The target is a winged helix-turn-helix domain-containing protein from Kineosporia, possibly just one domain of it.

Target sequence: MSAHDADEDRMRLDPATGLLHGPAGTTALTAKEQHLLTALLHGRGQVVARHDLLQALWDVTRGGASRTLDVHIATLRTKLHATGGPRIETVRGTGYRLLPPGPDTAATPNR

Starting minibinder sequence: SRKKLKKLLKKMRKELKKLVKGKKKLEERLEIFMDTIEDFLEDPEFTKEDLQDAFNDEKDFFAKQ

Computed backbone of the complex, before any changes:
């Protein structure tokens, strides 16, 4: 509890309901999206390797060949944006990390 | 095979729509999910197993609403 709330004053995930609360609103996550977000949060802003996400959330034998991770990243990214929460950055060839909400999610006009 | 995935997605859409019927915010969510999956249909590495995994996750979510 506690320190995690301070690090995420812009976002809170309720594991019992799957509700993600952010500064711009609330959305509900699927089970896979919750687990994916939790794994990215445990990375504390550092890159979480694609292989580690696949191993943690899917089948160890399905390494990096499957698009299942990419689909769930895409759906989760859309939901995070809708809540005004953190952004997911793709680090090509490596994996994904969470970044703070950017100017394009707060006050900056976006194209 | 792409035509087969589109046919399968159409059936999946109908199934999910029954779960969200009458709940406008959930219907909007369903459309966003469909748009996302349709973009992946153009990816030659996107498989039926990927589609099934995404569908199962979304179905389980909607069934609990």

Every structure and binding outcome here is a computed prediction, and none has been measured in an experiment.

The first design makes the edit Phe61Tyr and is predicted to bind worse than the starting binder. In the binder's third helix, Phe61 lies against the target's Ala28, Leu29 and Thr30, whereas tyrosine keeps only Ala28. The added hydroxyl probably suits this patch less well than a bare ring. Elsewhere, the binder's Ile32 reaches the target's Thr78, but its Asp50 loses hydrogen bonds to Ser66 and the Arg67 backbone. The starting binder remains the current lead.

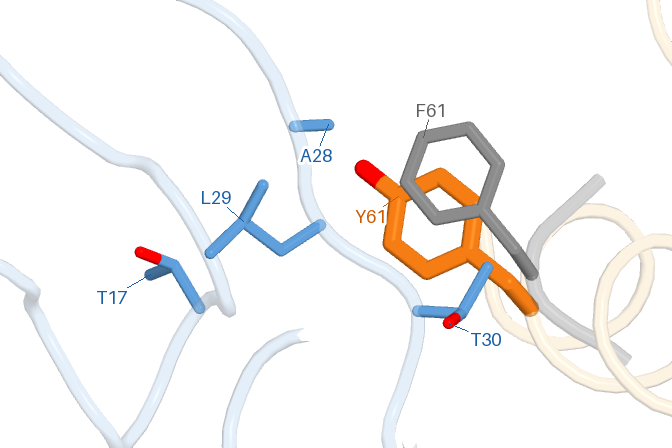
Phe61Tyr beside the target's Ala28, Leu29 and Thr30, with the old side chain gray, the new one orange and target residues blue. These views use one predicted model apiece and draw its polar contacts as dashes; some don't hold up in repeat predictions, and the text doesn't count them.

Next is Asp57Glu, which ranks higher. Asp57, also in the third helix, hydrogen-bonds to the target's Thr30 and rests against Thr30, Lys32 and His72. Glutamate keeps that packing and trades the Thr30 bond for hydrogen bonds to the backbone of Ala31 and Lys32, plus a salt bridge with Lys32. Those residues begin a target helix, where exposed backbone NH groups typically welcome a negative charge, and the longer side chain seems to reach them better. This design becomes the current lead.

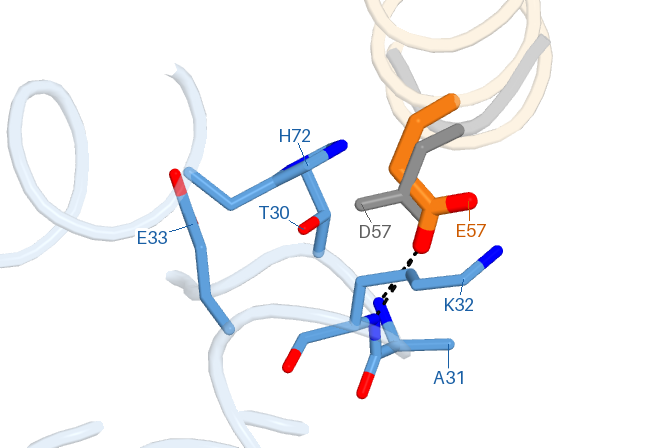
Asp57Glu with the target's Thr30, Ala31, Lys32 and His72.

Asp43Glu + Asp50Glu + Asp53Asn is predicted to be very harmful, leaving no reliable model of the complex. In the current lead, Asp43 forms a salt bridge from a binder loop to the target's Arg67. From the third helix, Asp50 hydrogen-bonds to Ser66 and the backbone of Arg67 and Thr68, while Asp53 pairs with Lys32 and bonds to Thr68 and His72. Lengthening two acids and neutralizing another could upset this network, but no single edit can be blamed. All three are dropped.

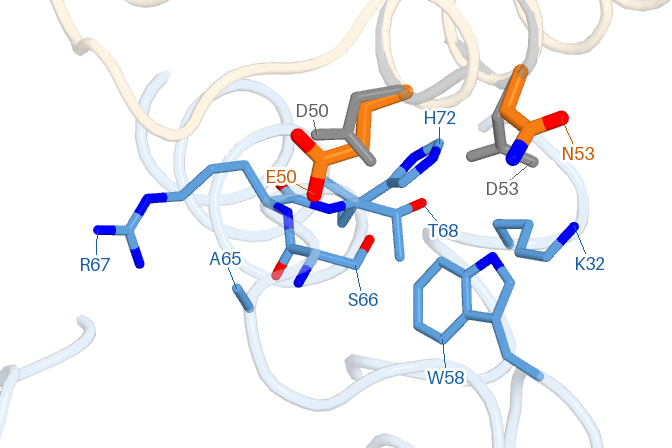
Asp50Glu and Asp53Asn, overlaid on the earlier pose, near the target's Lys32, Ser66, Arg67, Thr68 and His72.

With Glu58Tyr, the predicted effect is strongly negative. The binder's Glu58, in the third helix, sits close to the target's Glu33, so removing its charge might be expected to ease repulsion. Yet the variant has no dependable placement on the target. The old contacts do not explain this, though the ring may lack room among its present neighbors. Glu58 stays.

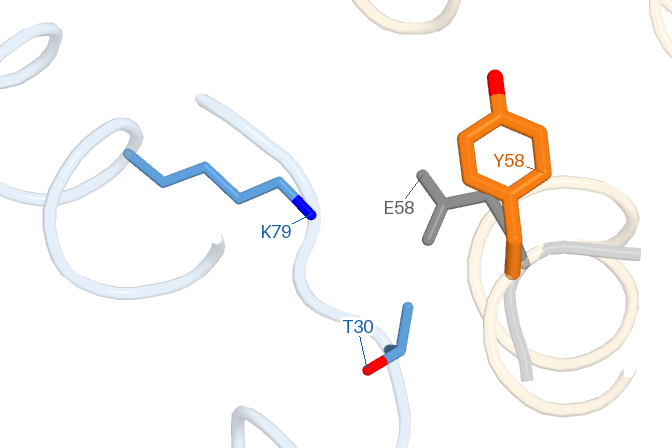
Glu58Tyr, overlaid on the earlier pose, with the target's Thr30 and Lys79.

Glu57Gln is predicted to destabilize the complex severely. Glutamine has nearly the shape of glutamate and can still make hydrogen bonds, but it cannot form the salt bridge with the target's Lys32. No convincing binding mode emerges, which suggests that charge matters here beyond shape. The current lead keeps Glu57.

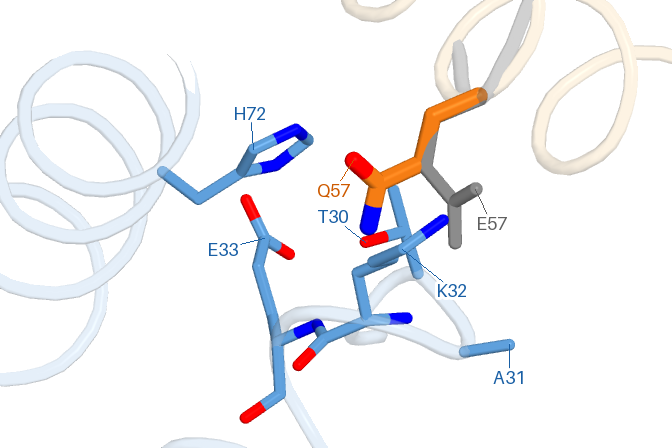
Glu57Gln, overlaid on the earlier pose, beside the target's Thr30, Ala31, Lys32 and His72.

The design with Phe40Leu ranks far lower. From the binder's second helix, Phe40 covers Asp70, Val71 and Ala74 on a target helix. Leucine is hydrophobic too, but it is smaller and lacks the flat ring, so it probably cannot span the same surface. The docking becomes uncertain, and Phe40 is retained.

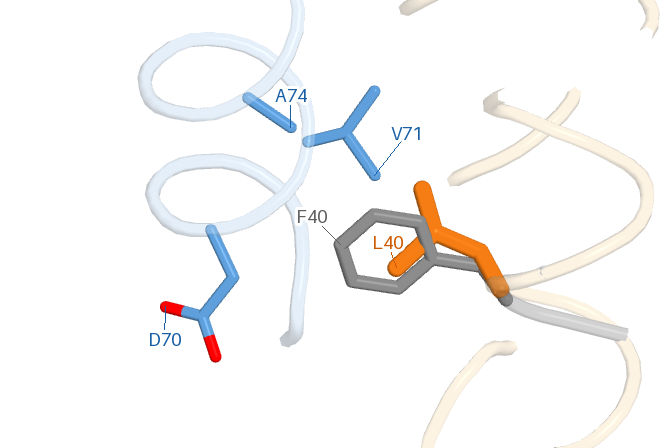
Phe40Leu, overlaid on the earlier pose, against the target's Asp70, Val71 and Ala74.

Ala54Thr is predicted to bind much worse. Ala54, in the binder's third helix, only grazes the target's Val71 and His72, and with threonine there is no trustworthy pose. Light contact need not mean spare room: a branched, partly polar side chain may crowd this spot, and threonine also favors helices less than alanine does. The edit is discarded.

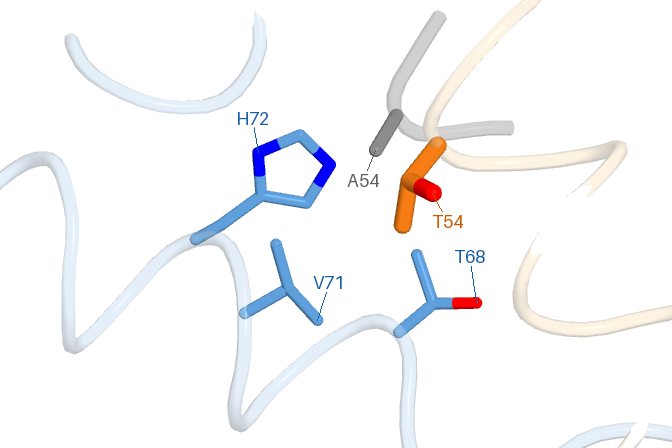
Ala54Thr near the target's Thr68, Val71 and His72.

For Ile37Phe, the predicted effect is large and negative. Ile37 sits in the binder's second helix, just brushing the target's Val71. A larger hydrophobic group could in principle extend that contact, but the variant fails to settle on the target. The rigid ring may clash there or disturb the packing of the binder's own helices. Ile37 stays.

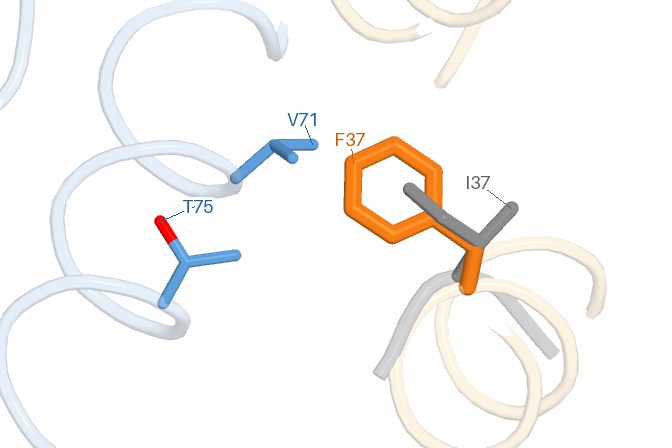
Ile37Phe, overlaid on the earlier pose, with the target's Val71 and Thr75.

Thr36Trp is predicted to be highly harmful. The binder's Thr36, in the second helix, nestles against the target's Thr75. Tryptophan puts the largest side chain where a small one was, plausibly holding the two helices apart, and no credible complex results. The current lead is unchanged.

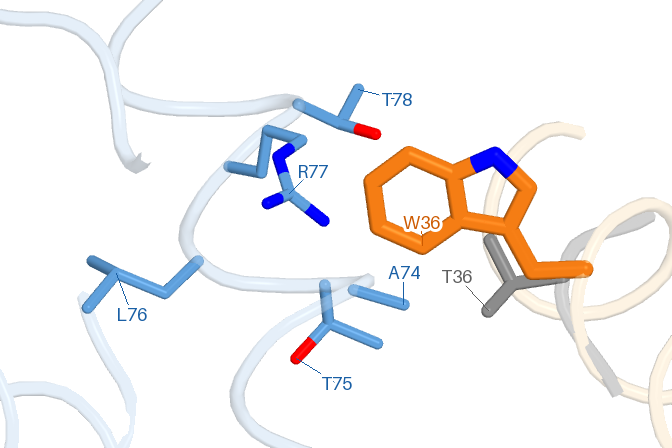
Thr36Trp, overlaid on the earlier pose, near the target's Ala74, Thr75 and Thr78.

Phe40Thr ranks far below the current lead. Threonine is smaller and more polar than leucine, and it likewise leaves the binder without a clear position. Together the two variants suggest that the surface formed by the target's Asp70, Val71 and Ala74 needs the broad cover of a ring. Phe40 is kept.

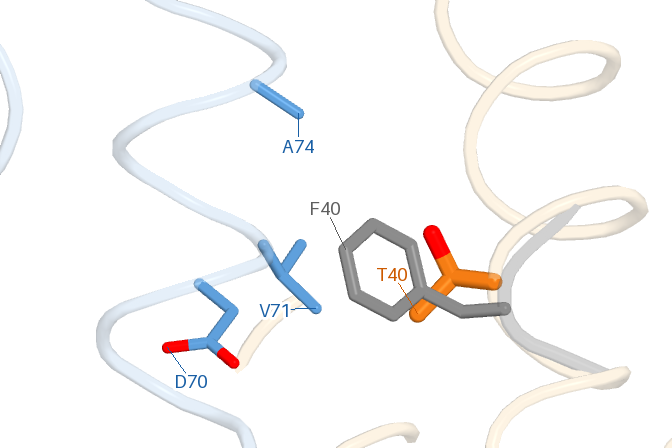
Phe40Thr, overlaid on the earlier pose, against the target's Asp70, Val71 and Ala74.

Glu57Lys is predicted to destabilize the complex greatly. It puts a positive charge where the binder's glutamate meets the target's Lys32 and the backbone at the start of that helix, and the modelled pose is no longer reliable. Since neutral glutamine also fares badly, the likeliest reading is that this site wants an acid. The edit is not carried forward.

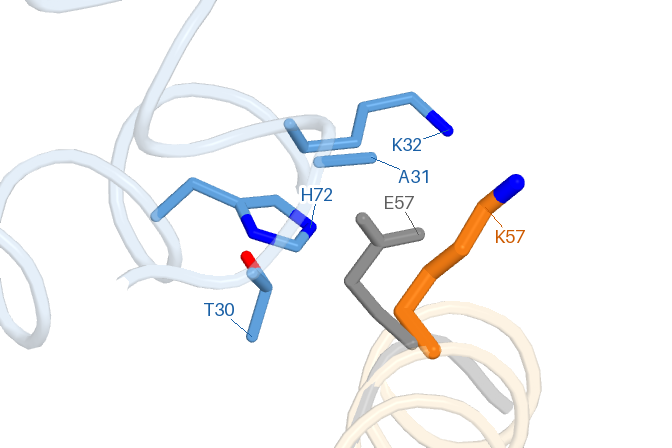
Glu57Lys, overlaid on the earlier pose, beside the target's Thr30, Ala31, Lys32 and His72.

Arg29Gln is predicted to bind better. In the binder's second helix, Arg29 hydrogen-bonds to the target's Ala28 backbone and forms a salt bridge with Glu33, but it also lies near the positive Lys79. Glutamine gives up the salt bridge, keeps the backbone bond, adds a hydrogen bond to Thr27 and fits against Ala28 and Lys79. Relief from repulsion and the new contacts probably outweigh the lost ion pair.

The rest of the interface shifts as well. The binder's Ile32 and Ile37 now pack against the target's Thr75 and Val71, respectively, while its Phe40 loses Ala74, its Asp50 loses the Thr68 backbone bond and its Asp53 loses the bond to His72. This design takes over as the current lead.

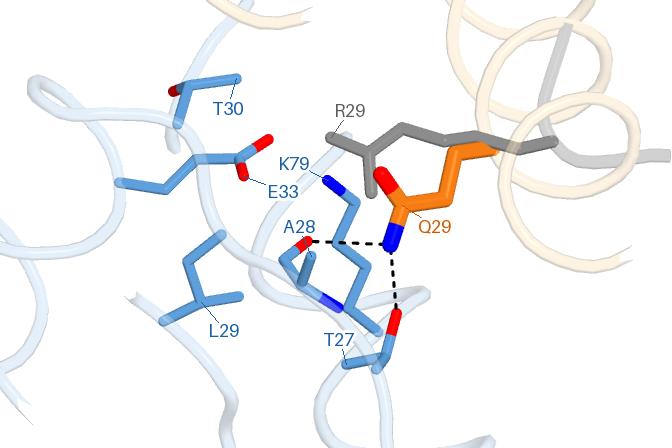
Arg29Gln among the target's Thr27, Ala28, Glu33 and Lys79.

Glu58Tyr, now made alongside Gln29, ranks much lower. In the current lead, Glu58 makes only glancing contact with the target's Thr30, so there is little to lose directly, yet the tyrosine variant again has no dependable pose. Replacing the binder's Arg29 is evidently not enough to accommodate the ring, and the edit is set aside.

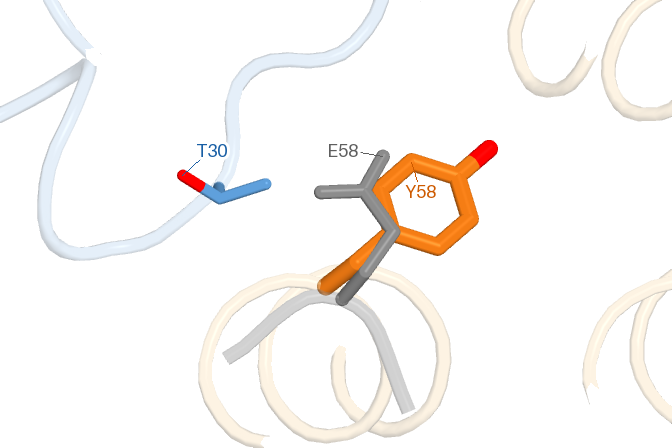
Glu58Tyr, overlaid on the earlier pose, next to the target's Thr30.

The combination Thr36Ile + Asn56Asp + Glu58Tyr is predicted to be very harmful. It alters the binder residue resting on the target's Thr75, adds a charge at a third-helix position with no consistent target contact, and repeats the tyrosine. The complex cannot be modelled with confidence. Glu58Tyr alone already has that effect, so this says little about the other two edits. None is kept.

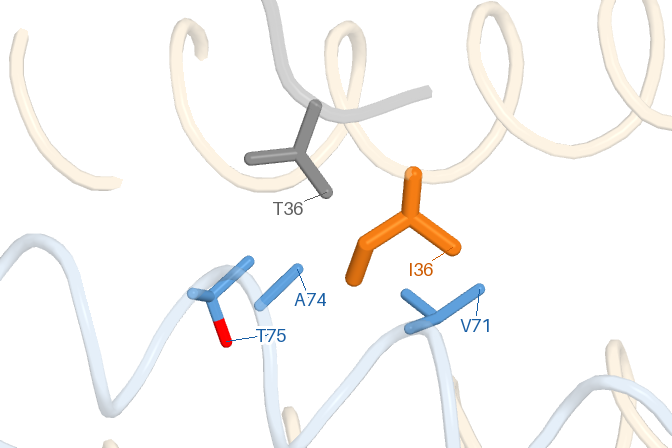
Thr36Ile from the combined design, overlaid on the earlier pose, near the target's Val71, Ala74 and Thr75.

Thr36Ile on its own is predicted to bind far worse. Isoleucine is branched like threonine, but it is larger and has no hydroxyl, and the binder again finds no clear placement. With tryptophan also failing, the space against the target's Thr75 appears to be tight, although lost polarity could contribute. Thr36 remains.

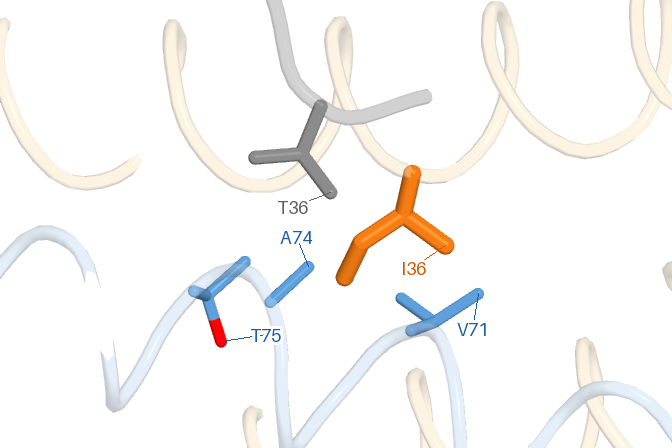
Thr36Ile alone, overlaid on the earlier pose, with the target's Val71, Ala74 and Thr75.

Glu57Asp + Glu58Tyr + Lys64Arg is predicted to stabilize the complex. Back at position 57, aspartate regains the hydrogen bond to the target's Thr30 and keeps the packing and the Lys32 backbone bond, though not the bond to Ala31. The binder's Tyr58 now lies against Thr30 and Glu33 and hydrogen-bonds to Glu33 and Lys79. Neither lysine nor arginine at position 64, late in the third helix, contacts the target consistently. Elsewhere, the binder's Ile32 gains Lys79, its Asp50 recovers the Thr68 backbone bond and its Asp53 packs against the target's Trp58, while its Ile37 loses Val71.

Tyr58 fares badly in every design containing Glu57, so the shorter aspartate may be what lets the ring settle. That is an inference, because no variant separates these edits or rules out a role for Arg64. All three are carried forward.

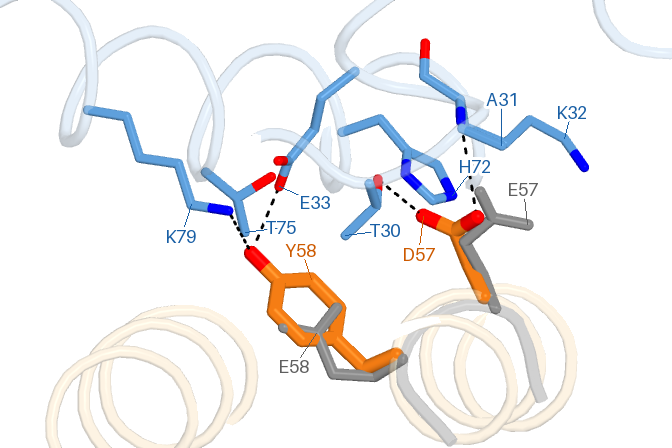
Glu57Asp and Glu58Tyr with the target's Thr30, Lys32, Glu33, His72 and Lys79.

This last design is the best overall, ranking far above the start with a confidently predicted interface. Its net edits are Arg29Gln + Glu58Tyr + Lys64Arg.

Final sequence: SRKKLKKLLKKMRKELKKLVKGKKKLEEQLEIFMDTIEDFLEDPEFTKEDLQDAFNDYKDFFARQ

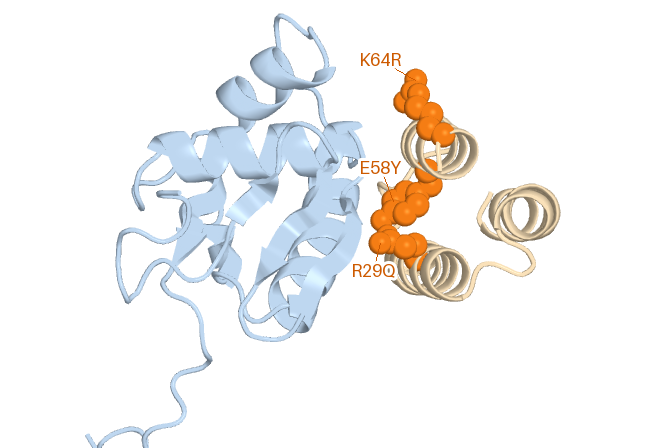
The whole final complex, with the target pale blue, the binder pale orange and side chains that differ from the start as orange spheres.

Against this target, the predictions favor a binder with acids facing its positive residues. Position 57 needs aspartate or glutamate beside the target's Thr30 and Lys32. The binder's Asp53 also pairs with Lys32, while its Asp43, Glu45 and Asp50 gather around Arg67, though none of these is tested individually. Neutral, polar glutamine at position 29 suits the target's Thr27 and Lys79 better than arginine does.

For packing, the predictions favor phenylalanine at binder position 40 over the target's Val71 and at position 61 over Ala28 to Thr30, with Ile32 and a compact Thr36 against Thr75. Tyrosine at position 58 can link the target's Glu33 and Lys79, but it is favored only in the company of Asp57 and Arg64. The changes to avoid are extra bulk at binder positions 36, 37 and 54, a smaller side chain at 40, a hydroxyl on the ring at 61, and loss or reversal of the negative charge at 57.